Q: Which surface of the target does the binder cover?

A: The target is L-dopachrome isomerase from Echinacea, and the binder, a nanobody, covers two helical stretches and an adjoining loop, where acidic side chains lie among nonpolar ones. The structures and outcomes here all come from prediction, not from measurement.

Q: These are the sequences, numbered sequentially along each chain rather than by an antibody scheme.

Target: MPLIVINTNIQKSLIPEGFLKGFTKVYSEAVGREEKAINCSLFSGVEMIKNGTDDPACVITIQHTISQDTDGRRATNKILLDYMQTQLKLTDDIMTRFNVVFLTPGRDEIGTSTGLLCDKK

Starting nanobody: DVQLVESGGGLVQAGGSLRLSCAASGFTFSKYNMYWGRQAPGKGREWVSGITFKGSYTAYASSVKGRFTISRDNAKNTLYLQMNNLKPEDTALYYCAKDSVTEDGSSYWGQGTQVTVSS

Backbone model:
């Protein structure tokens, strides 16, 4: 059950229709998980300071109980950031202000309406 | 028993091309992302390229982007690396790897095929 949050100061008016669904499809294939199992939120137009400026920036926080090795995360990072750059029509310089954070919580660190994720199956 | 057998290496002049193959067996090839890596003499292992299990998305190290193309044929259980405009710094043992999505993140590697680029 991947839980993904995209925070960016890029305004919603500059984000193409279908961007979030497209992002979930890209991530689904990059990590080999069903698209319907991916939970993704987009927070656009938020205030951000990165490296001392308010130029365009983005932090993508991925919480997934199963992780790839370093080579897999390297591939996933490039695939996701290529999607971001293409869809948002950004320069290579601006893409240096984009980060993906990979977190691997334990199943006992994710709460559900009925208990903890580790209580399932 | 996962088996990954690379082939297609050899000696080539700078500016030339080679196509590497990786024959896979012992697992359901079409369910796993695949990578190419390389190791030059006296240097550490370098990740080169990756491809998703459906083949829809690819990624490249900056040193090879635009010159190398990764691909896969899931019907033949084979991974490929097309290497164009080869440079002496591309000289290395090239190996393929199967992605492993586990908490320890261990990958399984082939034994490799040697590529030597003369100037």
């Amino acid at each position: 059950m991947p839980l993904i949050v995209i925070n960016t100061n890029i305004q919603k008016s500059l984000i193409p229709e279908g961007f979030l669904k497209g992002f979930t499809k890209v991530y689904s294939e990059a990590v080999g998980r069903e698209e319907k199992a991916i939970n993704c939120s987009l927070f656009s137009g938020v205030e951000m300071i990165k490296n001392g400026t308010d130029d365009p920036a983005c932090v993508i926080t991925i919480q997934h109980t199963i992780s790839q090795d370093t080579d897999g995360r390297r591939a996933t990072n490039k695939i996701l950031l290529d999607y971001m750059q293409t869809q948002l029509k950004l320069t290579d310089d601006i893409m240096t202000r984009f980060n993906v954070v990979f977190l691997t919580p334990g199943r006992d660190e994710i709460g559900t309406s009925t208990g903890l994720l580790c209580d399932k199956k | 028993d996962v088996q990954l057998v690379e082939s297609g290496g050899g000696l080539v002049q700078a500016g030339g091309s080679l196509r590497l193959s990786c024959a896979a067996s012992g697992f359901t090839f079409s369910k796993y992302n695949m990578y190419w890596g390389r190791q030059a003499p006296g240097k550490g292992r370098e990740w080169v390229s990756g491809i998703t299990f459906k083949g829809s998305y690819t990624a490249y190290a900056s040193s090879v982007k635009g010159r190398f193309t990764i691909s896969r044929d899931n019907a033949k259980n084979t991974l490929y690396l097309q290497m164009n405009n080869l440079k002496p710094e591309d000289t290395a043992l090239y190996y393929c790897a199967k992605d492993s999505v586990t908490e320890d993140g261990s990958s399984y590697w082939g034994q490799g095929t040697q590529v030597t680029v003369s100037s």

How do they meet?

A: The binder's CDR2 gathers around target E29, with T52 and S56 hydrogen bonding to it and Y57 also reaching target V26 and I79. Framework W47 and CDR1 Y35 lie against the target helix that carries D71. CDR3 follows the target loop from I66 to D69.

Q: What comes of Y35->S/D99->H, in CDR1 and CDR3?

A: This design is expected to be a much stronger binder, and it becomes the best design so far. Binder D99 holds a negative charge close to target D69, while Y35 rests on target D71 and G72. Afterward, H99 takes over those two contacts, S35 only grazes target A75, and binder W109 gains a hydrogen bond to D71. Relief of charge repulsion plausibly helps, and serine may leave room for the histidine, but neither replacement can take the credit alone.

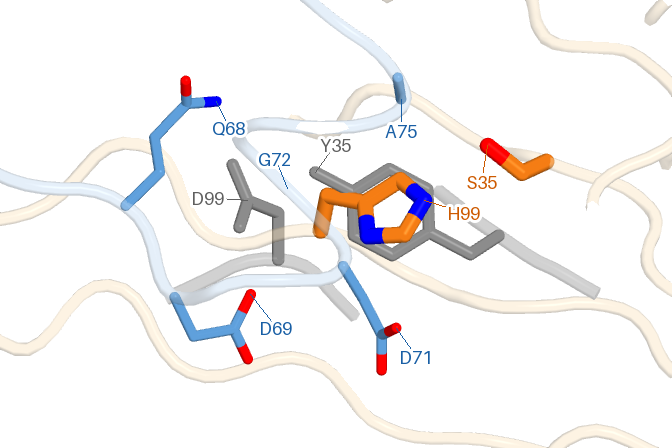
Y35->S/D99->H near target D69, D71, G72 and A75, with old side chains in gray, new ones in orange and target residues in blue. Each close-up shows one of several predicted models, with close polar atoms joined by dashes; the text counts only contacts that most of the models share.

Q: With that pair carried forward, what does A59->S do in CDR2?

A: It is predicted to weaken binding, so alanine stays. A59 sits against target K78 and I79. Serine keeps both contacts, reaches target D82 and hydrogen bonds to the K78 backbone. Those gains don't explain the result, though taking a hydroxyl out of water may cost more than the new bond repays.

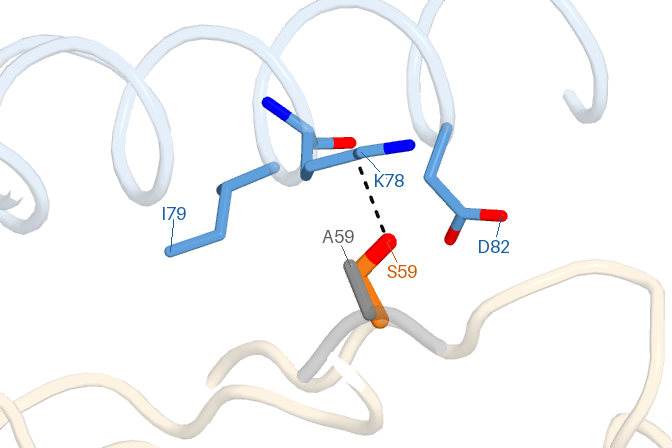
A59->S beside target K78, I79 and D82.

Q: And S100->R/T102->V, both in CDR3?

A: Predicted binding is about the same, and the pair is not adopted. Arginine, like serine, hardly reaches target Q68, while valine lies closer than threonine to target I66 and S67. Binder H99 gains a hydrogen bond to target D69 as binder G105 loses one, so gains and losses may cancel.

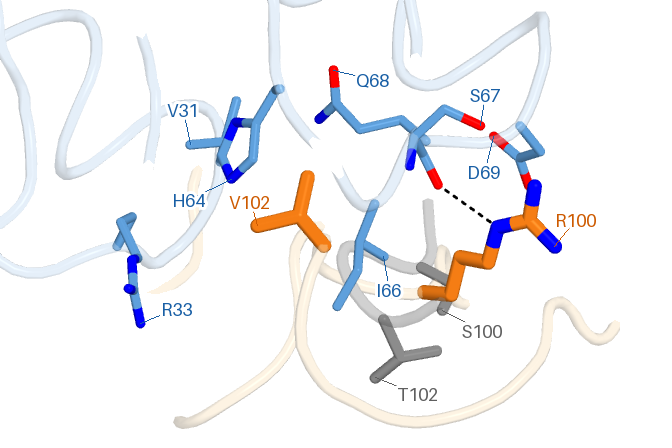
S100->R/T102->V with target V31 and the loop from I66 to D69.

Q: How does Y57->V/S106->K fare, in CDR2 and CDR3?

A: The design is predicted to bind worse and is set aside. The Y57 ring spans target K25, V26, E29 and I79, whereas valine reaches only V26. Binder S56 also loses its backbone hydrogen bond to E29. Position 106 just brushes target D69 with either side chain, so the missing ring is the likelier cause, although it is not isolated here.

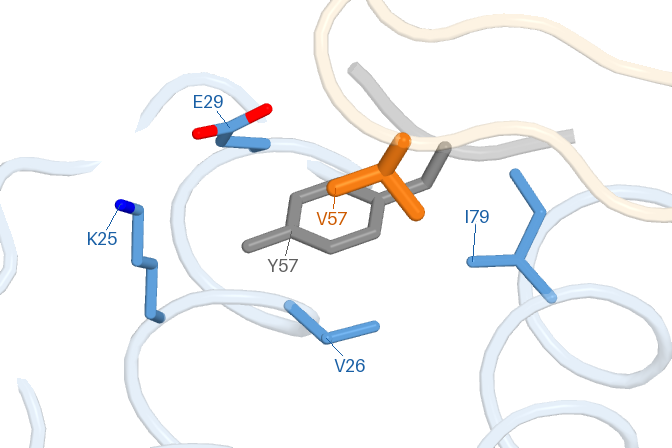
Y57->V among target K25, V26, E29 and I79.

Q: What about K54->H in CDR2?

A: This is expected to be a weaker binder, and lysine remains. Both residues lie against target E29, but with histidine the backbone hydrogen bonds from binder positions 54 and 56 to E29 disappear. New bonds elsewhere, including one from binder K65 to target Q85, apparently don't compensate. That suggests the shape of the backbone around the glutamate matters.

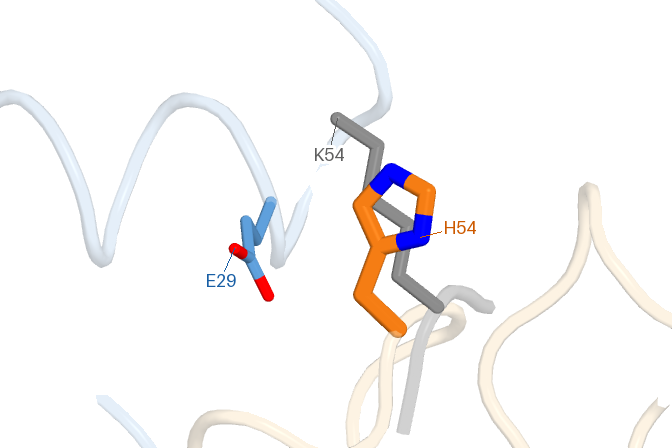
K54->H next to target E29.

Q: What happens with G105->H in CDR3?

A: It leaves predicted binding essentially unchanged, so glycine is retained. G105 makes a backbone-to-backbone hydrogen bond with target D69, which histidine scarcely touches. Binder S100 picks up hydrogen bonds to target Q68 and D69, so CDR3 seems to have another way to hold this loop.

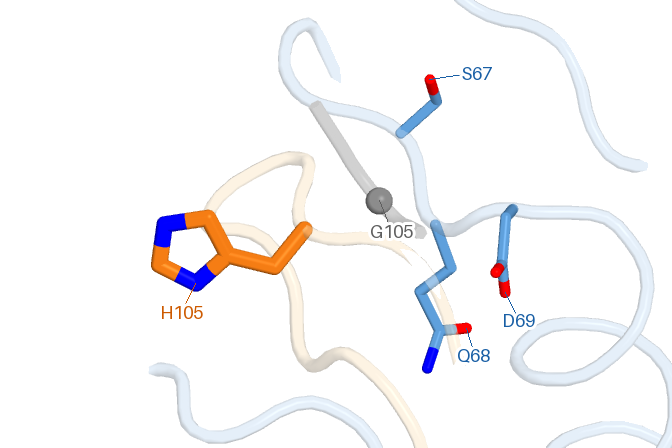
G105->H alongside target S67, Q68 and D69.

Q: And G55->F in CDR2?

A: That replacement is predicted to weaken binding greatly and is dropped. G55 has only a glancing contact with target E29, but it lies between two binder residues whose backbones bond to that glutamate. The variant has no reliable modelled placement, so its contacts are unknown. The turn may depend on glycine's small size or backbone freedom.

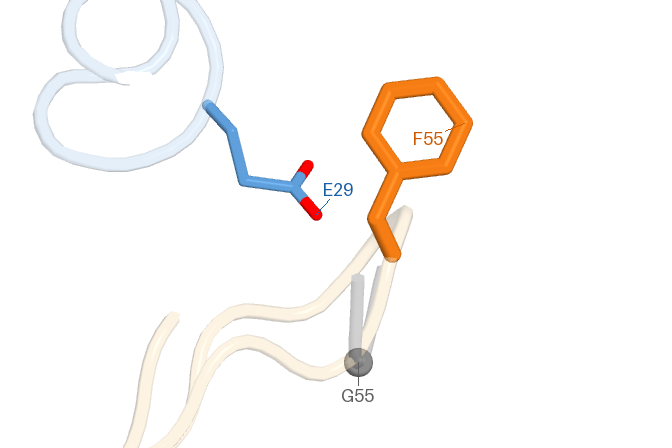
G55->F near target E29.

Q: What is the outcome of Y57->K/T102->I?

A: The design is expected to be a far weaker binder, and neither replacement is kept. Lysine puts a flexible, charged chain where the Y57 ring covers target V26 and I79, close to the target's own K25. T102 has little contact to lose at target I66 and S67. Suspicion therefore falls on position 57, but the replacements come together and the new complex is too uncertain to inspect.

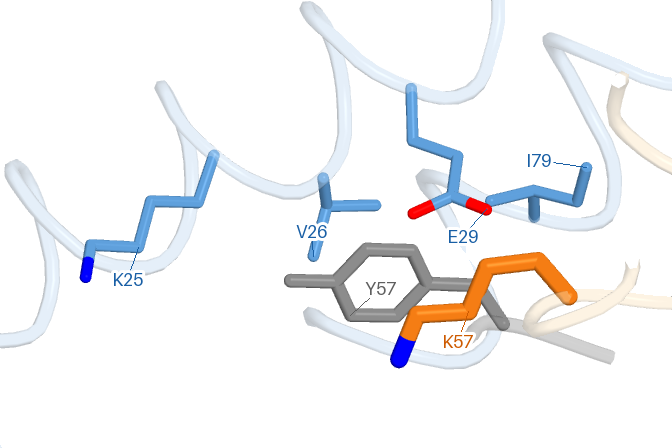
Y57->K with target K25, V26, E29 and I79.

Q: What does Y57->F do by itself?

A: It is predicted to bind about equally well, and tyrosine stays. Phenylalanine still covers target K25, V26 and E29, losing only the contact with I79. The ring thus appears to supply most of what this position offers, with the hydroxyl adding little.

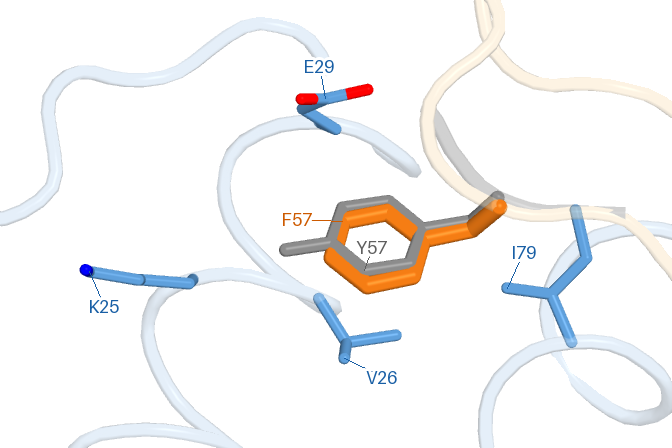
Y57->F beside target K25, V26, E29 and I79.

Q: How about T52->R, also in CDR2?

A: This design is predicted to bind far worse and is discarded. In the best design so far, T52 hydrogen bonds to target E29 and nestles against A30 and I79. Arginine might seem a natural partner for glutamate, but it is probably too long for this enclosed spot. No dependable model of the new interface is available to confirm that.

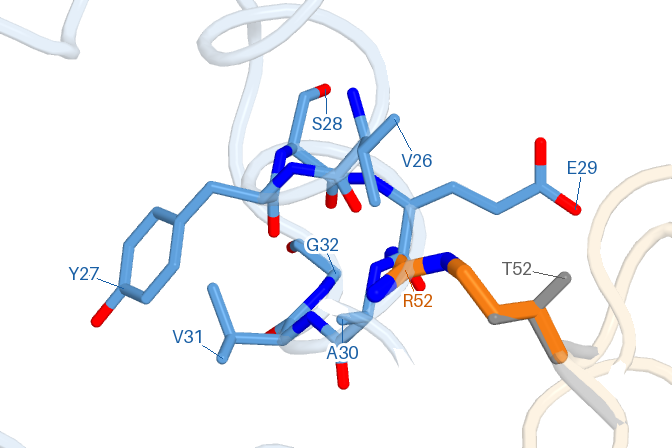
T52->R, with the variant laid onto the earlier design's pose, beside target V26 through G32.

Q: What follows from S35->V in CDR1?

A: Valine is predicted to weaken binding sharply, so serine is kept. S35 only skims target A75, and the variant cannot be placed on the target with confidence, so the contacts don't explain the drop. Size alone is no answer either, because the starting design accommodates tyrosine here, albeit with a different residue at binder position 99.

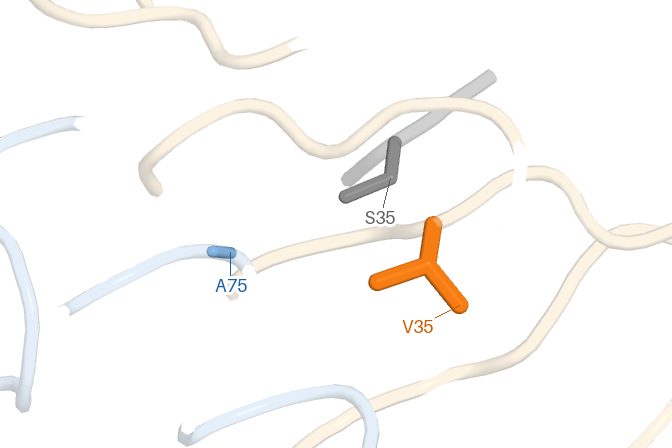
S35->V near target A75.

Q: And T52->N?

A: It is expected to give a much weaker binder, and threonine stays. Asparagine can form hydrogen bonds, but it lacks threonine's compact pairing of a hydroxyl, suited to target E29, with a methyl group, suited to the nonpolar A30 and I79. The variant's contacts are uncertain, though together with arginine it suggests a need for that particular shape.

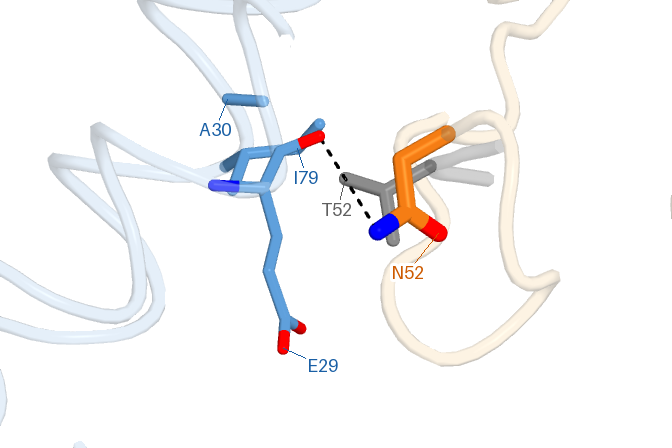
T52->N among target E29, A30 and I79.

Q: What does S107->F do in CDR3?

A: The design is predicted to bind much worse and is not taken further. S107 hydrogen bonds to target D69 through both its backbone and its side chain. Phenylalanine has no hydroxyl to offer this acidic patch, which is a plausible cause, although the prediction settles on no trustworthy arrangement.

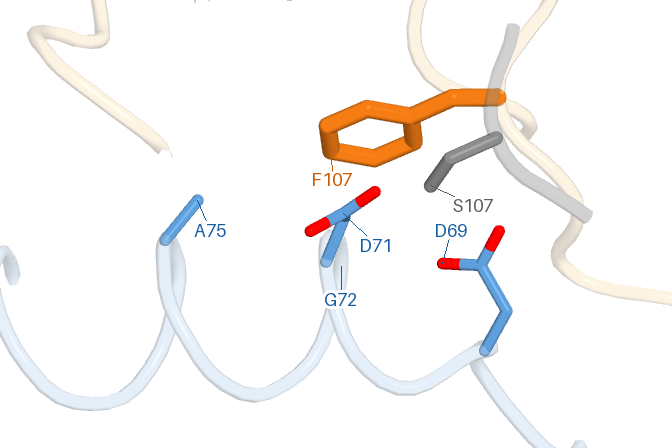
S107->F with target D69, D71, G72 and A75.

Q: What about F53->Y/S107->Y, in CDR2 and CDR3?

A: Binding is expected to stay about level, so the pair is not adopted. Position 53 rests on target E29 with either ring. Y107 gives up serine's bonds to target D69, but lies against it and hydrogen bonds to target D71, while binder H99 gains a bond to D69. The contrast with phenylalanine hints that a hydroxyl matters at 107, though the replacement at 53 may be masking a cost.

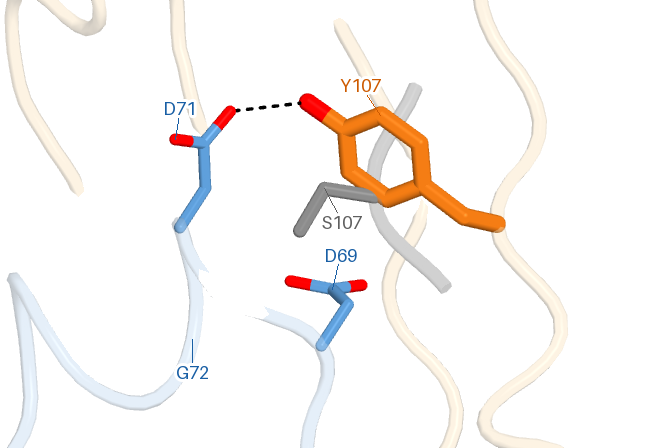
S107->Y beside target D69, D71 and G72.

Q: And F53->Y alone?

A: It is predicted to strengthen binding, making this the best design so far. Tyrosine lies against target E29 just as phenylalanine does, and the new contact appears elsewhere, in a backbone-to-backbone hydrogen bond between binder T102 and target V31. The more polar ring may shift how the loops settle, but its own contacts don't show how. The result also suggests that tyrosine at 107 offsets this gain in the paired design.

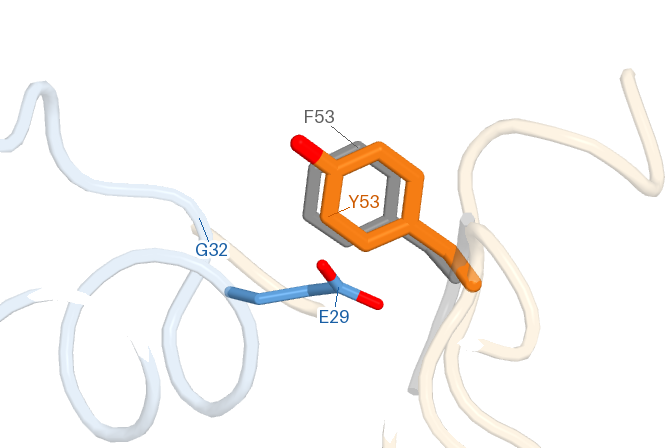
F53->Y near target E29 and G32.

Q: With Y53 carried forward, how does G55->L fare?

A: The design is predicted to bind worse, so glycine remains. Unlike glycine, leucine presses against target E29 and makes a backbone hydrogen bond to it, but neighboring binder S56 loses its own backbone bond to E29. As with phenylalanine, a bulky side chain here may distort the turn, even when it adds contact.

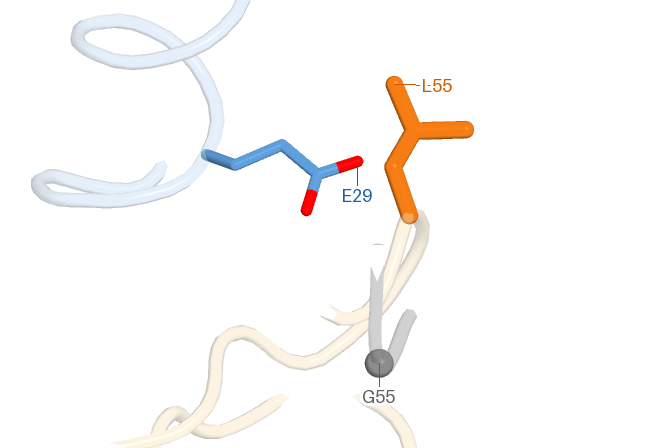
G55->L beside target E29, with the old binder laid onto the new pose.

Q: What does T102->G do in CDR3?

A: This design is expected to be a stronger binder, and the replacement is kept. Glycine preserves the backbone hydrogen bond with target V31 and gives up threonine's contact with target G32, while binder T52 gains contact with target A30. The useful interaction here seems to belong to the backbone, and removing the side chain may let the loop settle with less strain.

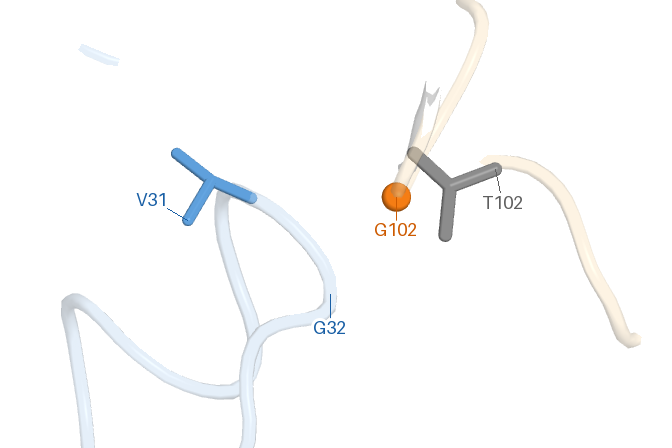
T102->G next to target V31 and G32.

Q: Which design is best overall?

A: The one carrying Y35->S/F53->Y/D99->H/T102->G. It is predicted to bind far better than the starting nanobody, and its interface is modelled with confidence.

Final nanobody: DVQLVESGGGLVQAGGSLRLSCAASGFTFSKYNMSWGRQAPGKGREWVSGITYKGSYTAYASSVKGRFTISRDNAKNTLYLQMNNLKPEDTALYYCAKHSVGEDGSSYWGQGTQVTVSS

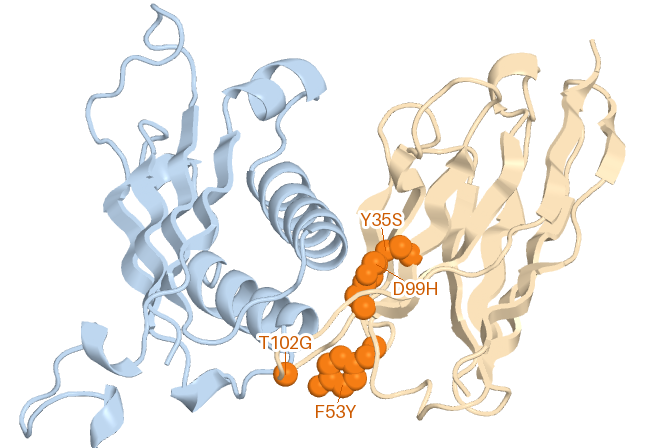
The whole final complex, with the target in pale blue, the binder in pale orange and side chains that differ from the start as orange spheres.

Q: What does this target want from a binder?

A: The predictions favor a CDR2 that surrounds target E29 with hydrogen bonds, from the T52 and S56 side chains and the backbone at K54 and S56. Around these they favor tyrosine at 53, glycine at 55, an aromatic ring at 57 over target K25 and V26, and alanine at 59 against target K78 and I79. Framework W47 also lies on that second helix.

At the acidic patch of target D69 and D71, they favor binder H99 paired with S35, plus serine at 107, with W109 also bonding to D71. Glycine is preferred at binder 102, where the backbone meets target V31.

They disfavor bulk at binder 55, arginine or asparagine at 52, histidine at 54, serine at 59, valine at 35 and phenylalanine at 107. Less directly, they argue against losing the ring at 57 or placing an acid beside target D69. A new contact is no assurance of better predicted binding, especially when it costs a backbone hydrogen bond to target E29.